# Shaping a minibinder for a putative anti-sigma factor

A phenylalanine projects from one of the target's helices, offering an aromatic ring on a surface that mixes hydrophobic and charged side chains. The target is a putative anti-sigma regulatory factor, a serine/threonine protein kinase from Desulfovibrionaceae, and the binder is a helical miniprotein of 65 residues. All structures and binding outcomes here are computed, not measured.

Target sequence: MVNKLELQSEGGIISSFSLKSDLAELKILAERIETFGRENSISEKTVFELNLVLDELFTNLVSYGCYSKSHKFDIAMLLKEGVLFVEIEDDGKPFNPLEAPEPEIQCDCTERKIGGLGIHFMRKMMDDIEYFWEDGKNILKLTKNIQ

Starting binder: DLEEEIMRLAKLYLAAKRERRRLKEELEENPGDEEIKKQIEEYEEMIMKLRAEIIKLMKELEAQQ

This is the structural model for those sequences.
């Protein structure tokens, strides 16, 4: 399931939108996640988890992806049969946000050796996370069973 | 338990990140405002501490499995 048409054709309710490579877009992302959750009666806990994961992921894409501010990310969310699917696509250069620096347990606040957090949040909060480079696009897929 | 504590800290972490972002936008409209700069620094410190604690607890949870 690698595109919006496949997500839509599986009979679920879909939300899709585009964000620019700019941290100001995080307000729009949060609003779209919250609207999707409300329209689909998704629990507040799951909406929070999705906000946390996508805020961290998008922040990493904008901060480390080296894209122009006009660059777009296409985001689709689908709830079908109790399973939440999220897909993020872009046609920029290959960049896998799951390869961000690992968290370091030995972080000393006085030495500022704090590693990246996004991968651990995503793996803790999601049932599956996969990255693909296909047809000139970065594709990140997240899945969570929400019953 | 560790999962509940991680979630509690994660809520504080996301809220702090959002407030820091709001303050950074406010500073762009008021670039010489030292109070906003001080608030941003306070949130940056809070975010660092929360991140370190969450990472620590996640590793402890993994070690229990």

That phenylalanine, target Phe48, meets Met7, Ala10, Lys11 and Leu14 of the binder's first helix. Further along, binder Lys17 forms salt bridges with target Asp55 and Glu56, while the second helix covers target Leu117 and Phe121. Each round mutates the best binder so far, called the reference, and is judged against it.

## Round 1: Position 14

With leucine 14 changed to isoleucine, binding is expected to decrease relative to the reference. Leu14, in the first helix, lies against target Phe48, Asn51, Leu52 and Asp55. Isoleucine loses touch with Asn51, and binder Arg18 loses its hydrogen bond to that residue. The two side chains are equal in size, so branching next to the backbone may be the poorer shape here. Leucine stays.

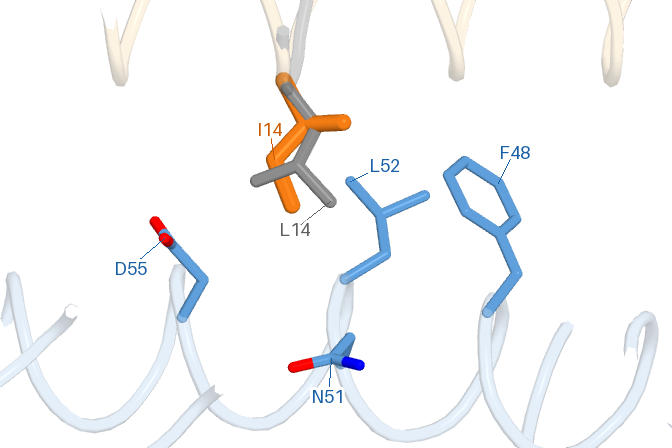
Leucine 14 to isoleucine, with the old side chain in gray, the new in orange, and target Phe48, Asn51, Leu52 and Asp55 in blue. Here and below, any dashes link polar atoms that lie close in one sampled model; the text counts only contacts that most of the models share.

## Round 2: Positions 18, 52 and 54

For this binder, changing arginine 18 to valine, alanine 52 to leucine and isoleucine 54 to lysine is predicted to hinder binding severely. No reliable complex emerges. In the reference, Arg18 hydrogen-bonds to target Asn51, Ala52 has no lasting contact, and Ile54 rests on target Leu117 and Phe121. Placing a charge against that hydrophobic pair is a plausible cost, though no mutation is isolated. All are dropped.

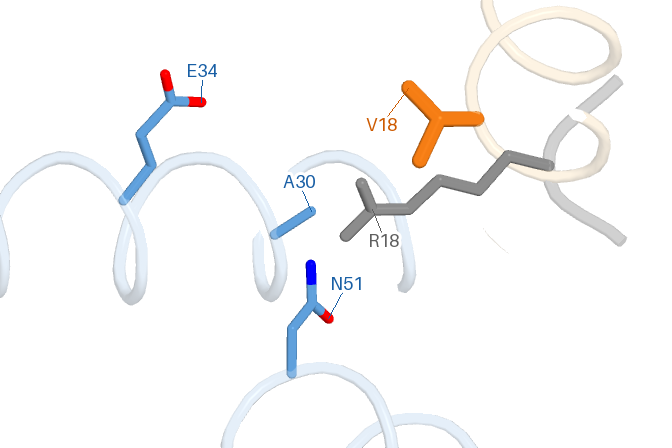
Arginine 18 to valine, with target Ala30, Glu34 and Asn51.

## Round 3: Positions 13, 55 and 62

If the binder changes tyrosine 13 to valine, isoleucine 55 to tyrosine and glutamate 62 to glutamine, its complex is predicted to form far less readily. The variant cannot be placed with confidence. In the reference, Tyr13 touches target Leu52, Leu117 and Phe121 and hydrogen-bonds to Glu56. Binder Ile55 meets target Pro103 and Leu117, while Glu62 grazes target His120. Removing one ring may leave a gap, and adding another may crowd the target's loops. The reference stands.

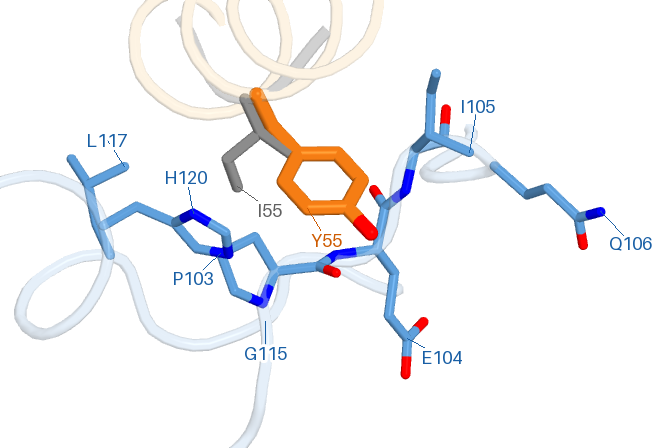
Isoleucine 55 to tyrosine, laid onto the earlier design's pose near target Pro103, Leu117 and His120.

## Round 4: Position 10

Alanine 10 to valine may render the binder much less potent, according to the prediction. Ala10 presents its methyl group to target Phe48 and Phe121, and with valine no dependable binding arrangement is found. The first helix probably approaches these rings too closely to accept a branched side chain. Alanine is retained.

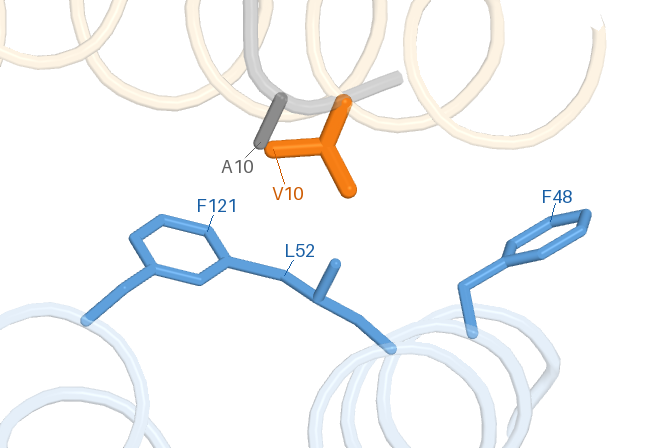
Alanine 10 to valine, among target Phe48, Leu52 and Phe121.

## Round 5: Position 58

Once methionine 58 is changed to lysine, binding is expected to fall. Met58, in the second helix, contacts target His120 and Phe121, whereas lysine keeps only Phe121. Binder Arg51 gains a salt bridge to target Glu102 and a hydrogen bond to the backbone of target Gly116, but these do not rescue the variant. An uncharged side chain seems better suited to this aromatic surface, and methionine stays.

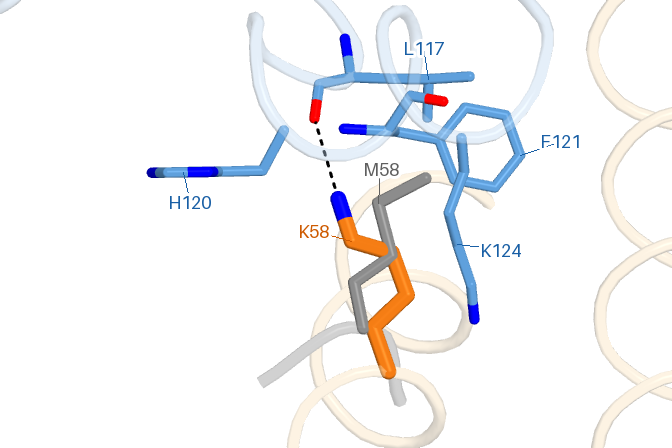
Methionine 58 to lysine, with target Leu117, His120, Phe121 and Lys124.

## Round 6: Position 14

For this binder, leucine 14 to phenylalanine is predicted to be roughly binding-neutral. The ring keeps leucine's target partners: Phe48, Asn51, Leu52 and Asp55. Elsewhere, binder Glu44 reaches target Ile114 and binder Arg51 engages target Gly115 and Gly116. Meanwhile, Arg18 loses its bond to target Asn51 and Met58 leaves target His120. These gains and losses may cancel, and the reference keeps leucine.

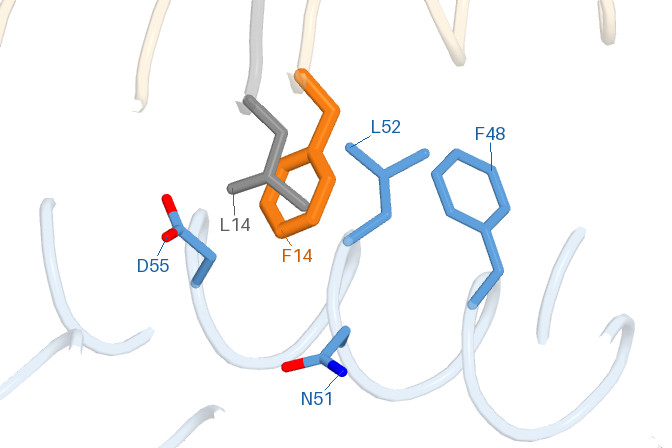
Leucine 14 to phenylalanine, beside target Phe48, Asn51, Leu52 and Asp55.

## Round 7: Position 3

If the binder changes glutamate 3 to proline, its complex is predicted to form more readily. Glu3, in the opening loop, makes a salt bridge with target Lys124, while proline has no lasting target contact. Its neighbours gain instead: binder Asp1 pairs with target Lys45, and binder Leu2 settles against target Lys124 and Met125. Proline restricts the backbone and may steer the chain's end toward the target. This variant becomes the reference.

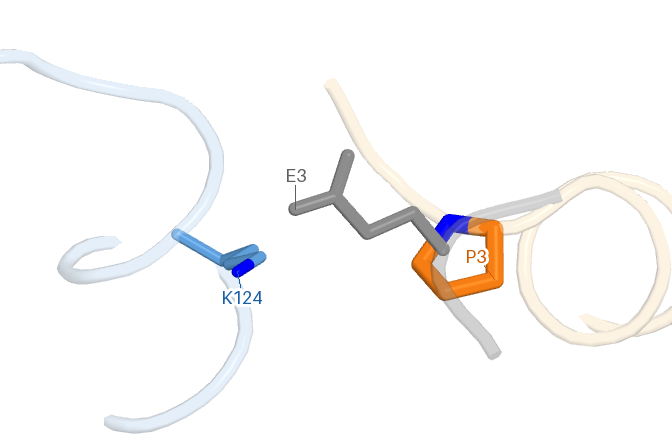
Glutamate 3 to proline, near target Lys124.

## Round 8: Positions 7, 20 and 59

Together, methionine 7 to tyrosine, arginine 20 to phenylalanine and lysine 59 to isoleucine are predicted to render the binder more potent. In the current reference, Met7 touches target Phe48 and Glu49. Tyrosine keeps both, adds target Lys45 and Met125, and hydrogen-bonds to Glu49. Phe20 meets target Ile114, where arginine had no steady partner. Ile59 gives up lysine's faint contact with target His120.

Binder Met58 also leaves His120, and binder Arg51 loses a salt bridge to target Glu56. The added aromatic surface on the first helix may outweigh these losses, but no single mutation can take the credit. All three join Pro3 in the new reference.

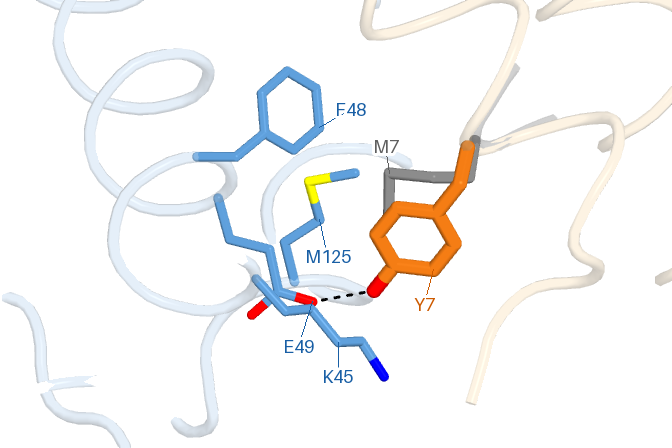
Methionine 7 to tyrosine, with target Lys45, Phe48, Glu49 and Met125.

## Round 9: Positions 18, 54 and 62

With arginine 18 to alanine, isoleucine 54 to threonine and glutamate 62 to leucine, binding is expected to decrease sharply. Ala18 cannot supply arginine's hydrogen bond to target Asn51. Thr54 still meets target Leu117 and Phe121, but is smaller and more polar. Leu62 makes firmer contact with target His120, while binder Lys17 loses its salt bridge to target Glu56. Lost polar bonds and thinner hydrophobic cover may both contribute. The set is discarded.

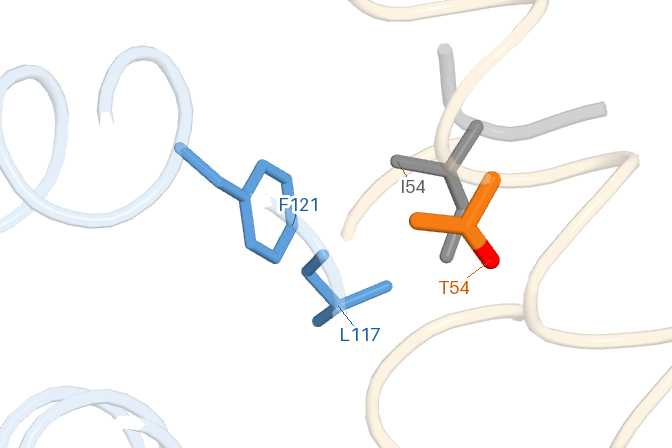
Isoleucine 54 to threonine, beside target Leu117 and Phe121.

## Round 10: Positions 10, 11 and 13

Changing alanine 10 to tryptophan, lysine 11 to tryptophan and tyrosine 13 to glutamine is predicted to hinder binding greatly. There is no trustworthy complex to inspect. In the reference, Ala10 and Lys11 both touch target Phe48, and Tyr13 hydrogen-bonds to target Glu56 and the Gly115 backbone. Bulky indoles may hold the helix away, while glutamine lacks tyrosine's ring and reach. None is kept.

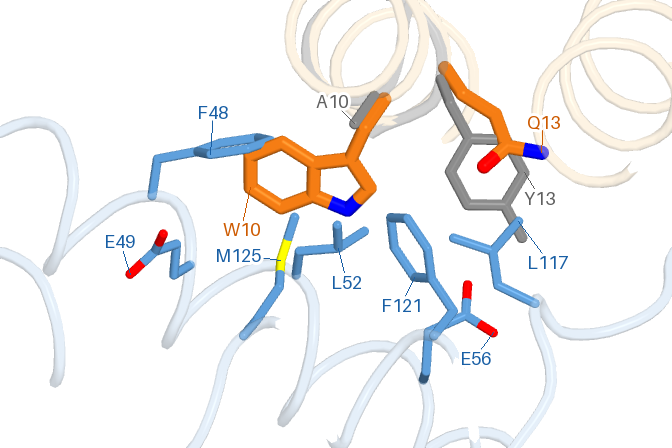
Alanine 10 to tryptophan and tyrosine 13 to glutamine, laid onto the earlier design's pose near target Phe48, Leu52, Glu56 and Phe121.

## Round 11: Positions 6, 13 and 54

If the binder changes isoleucine 6 to tyrosine, tyrosine 13 to glutamine and isoleucine 54 to valine, its complex is expected to form much less readily. Position 6 trades target Phe121 for Met125. Gln13 retains only target Leu117, losing tyrosine's hydrogen bonds and its contacts with target Leu52 and Glu56. Val54 keeps target Leu117 but loses Phe121, and binder Asp1 parts from target Lys45. Reduced cover of the hydrophobic patch is a likely cause. The reference is unchanged.

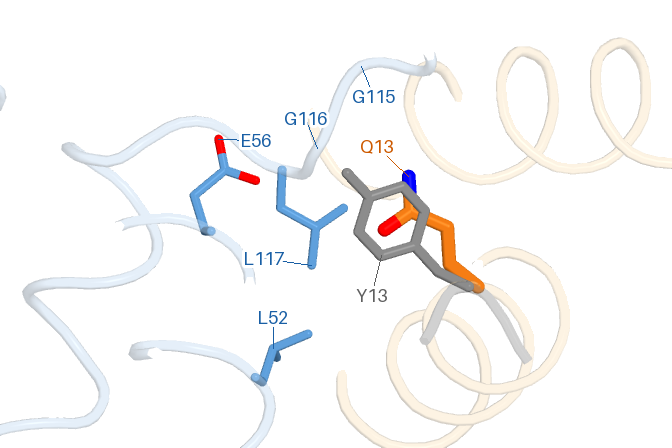
Tyrosine 13 to glutamine, with target Leu52, Glu56, Gly115 and Leu117.

## Round 12: Position 14

Leucine 14 to tyrosine is predicted to render the binder less potent. Tyrosine retains target Phe48, Asn51, Leu52 and Asp55, while binder Arg18 loses its bond to Asn51. Phenylalanine lost that bond too, without a net penalty in an earlier reference, so these contacts do not settle the matter. The added hydroxyl may be hard to accommodate. Leucine remains.

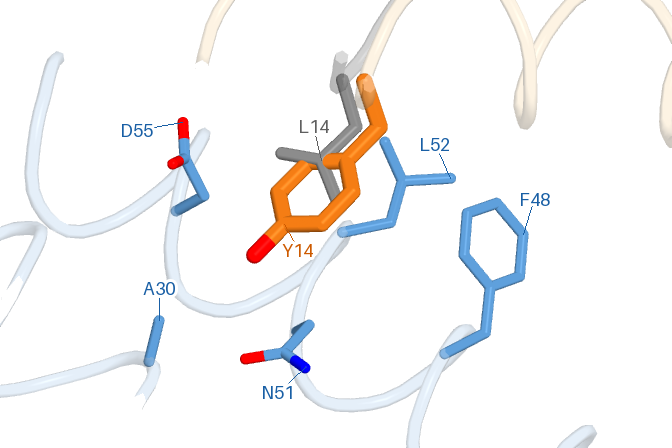
Leucine 14 to tyrosine, among target Ala30, Phe48, Asn51, Leu52 and Asp55.

## Round 13: Position 21

Once arginine 21 is changed to histidine, binding is expected to decrease. Arg21, in the first helix, leans on target Leu26 and forms a salt bridge with target Asp55. Histidine touches target Leu23 and Leu26 but loses the bridge. Binder Lys17 gains a hydrogen bond to target Thr59, and Tyr7 leaves target Met125. Shorter and mostly neutral, histidine probably cannot replace the charge pairing. Arginine stays.

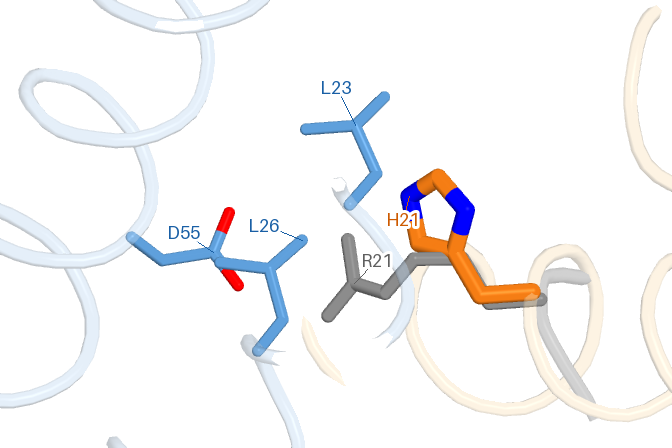
Arginine 21 to histidine, with target Leu23, Leu26 and Asp55.

## Round 14: Positions 13, 18 and 58

For this binder, combining tyrosine 13 to phenylalanine, arginine 18 to isoleucine and methionine 58 to phenylalanine hinders predicted binding. Phe13 keeps the ring's contacts and adds target Phe121, but loses the hydrogen bonds to target Glu56 and Gly115. Ile18 loses the bond to target Asn51. Phe58 adds target His120 to Phe121 and Lys124, while binder Tyr7 loses its bond to target Glu49 and its contact with Met125. Extra nonpolar contact apparently fails to repay the missing hydrogen bonds, and the set is dropped.

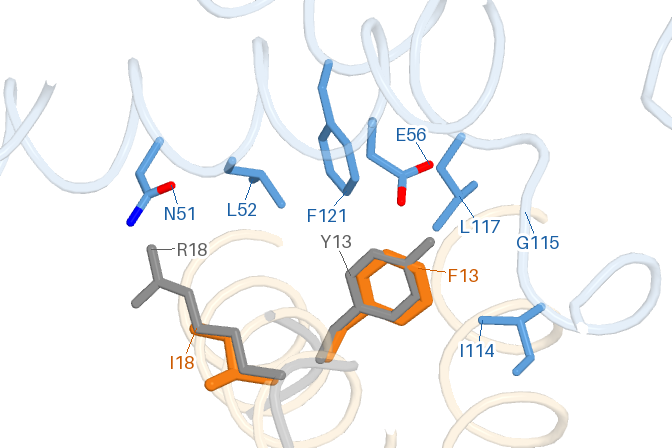
Tyrosine 13 to phenylalanine and arginine 18 to isoleucine, with target Asn51, Glu56, Gly115 and Phe121.

## Round 15: Positions 10, 18 and 62

If the binder changes alanine 10 to methionine, arginine 18 to tyrosine and glutamate 62 to glutamine, its complex is predicted to form less readily. Met10 extends beyond target Phe48 to Leu52 and Met125. Tyr18 exchanges the bond to target Asn51 for contact with target Ala30, and Gln62 hydrogen-bonds to target His120. Binder Tyr13 no longer lies against target Glu56. Flexible methionine may fit position 10 more easily than valine, though the accompanying mutations blur that comparison. The reference holds.

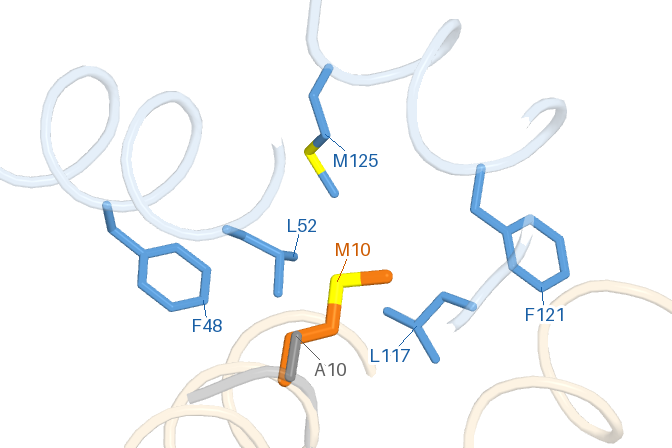
Alanine 10 to methionine, among target Phe48, Leu52, Phe121 and Met125.

## Round 16: Position 10

Alanine 10 to arginine is expected to render the binder far less potent. Like methionine, arginine adds target Leu52 and Met125 to Phe48, but it brings a charge into hydrophobic surroundings. Binder Ile55 gains target Phe121, yet Asp1 loses its bridge to target Lys45, Leu2 leaves target Met125, and Tyr7 loses its bond to target Glu49. Bulk and charge may be unsettling the binder's amino-terminal end. Alanine stays.

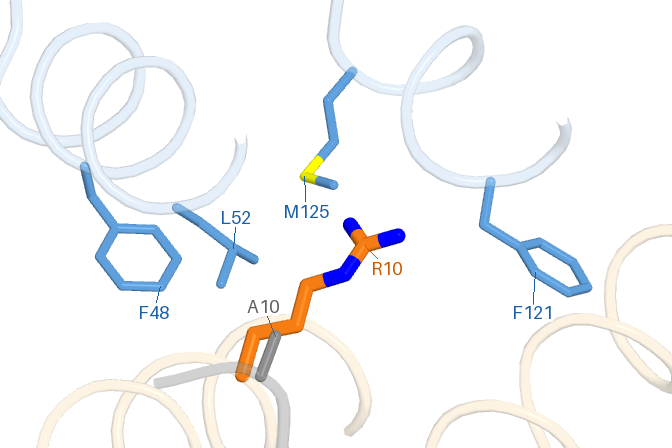
Alanine 10 to arginine, with target Phe48, Leu52, Phe121 and Met125.

## Round 17: Position 17

With lysine 17 changed to tyrosine, binding is expected to decline. Lys17 forms salt bridges from the first helix to target Asp55 and Glu56. Tyrosine instead rests against target Arg112 and hydrogen-bonds to it, while binder Tyr13 loses its hold on target Glu56. The acidic pair appears to prefer a positive partner, and lysine is kept.

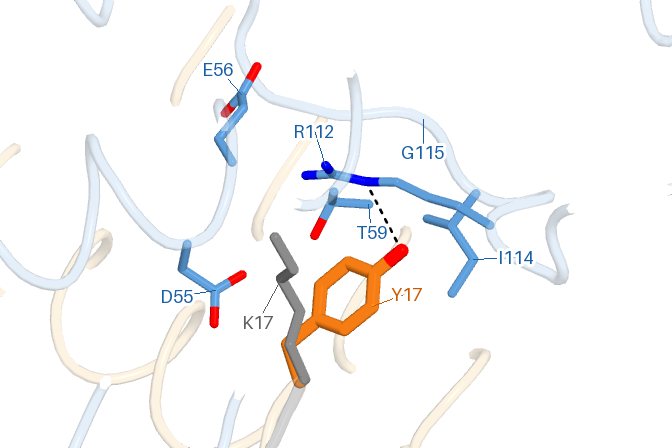
Lysine 17 to tyrosine, near target Asp55, Glu56, Thr59 and Arg112.

## The resulting design

The best design is the reference from round 8, predicted to bind far better than the start. It carries glutamate 3 to proline, methionine 7 to tyrosine, arginine 20 to phenylalanine and lysine 59 to isoleucine.

Final binder: DLPEEIYRLAKLYLAAKREFRRLKEELEENPGDEEIKKQIEEYEEMIMKLRAEIIKLMIELEAQQ

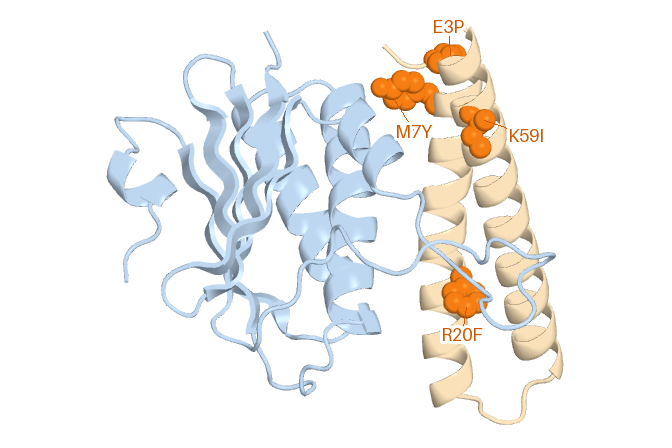
The final complex, with the target in pale blue, the binder in pale orange and side chains that differ from the start as orange spheres.

## What this target wants

The predictions favor close hydrophobic cover of target Phe48, Leu52, Leu117 and Phe121. On the binder, that means a small alanine at 10, leucine at 14 (phenylalanine does about as well), and nonpolar isoleucine and methionine at 54 and 58. Tyrosines at 7 and 13 combine ring contacts with hydrogen bonds to target glutamates, and Phe20 reaches target Ile114.

Around this core, the predictions favor positive Lys17 and Arg21 facing the target's Asp55 and Glu56 region, Arg18 as a hydrogen-bond donor to target Asn51, and Pro3, which seems to act through its neighbours. The evidence for positions 7, 13, 18, 20 and 54 is less certain, since they change only alongside other mutations.

The predictions disfavor branching or charged bulk at 10, isoleucine or tyrosine at 14, lysine against the hydrophobic patch, and giving up the salt bridges at 17 and 21. On this surface, a side chain that touches more of the target is not necessarily predicted to bind better, because its shape and charge must also suit its surroundings.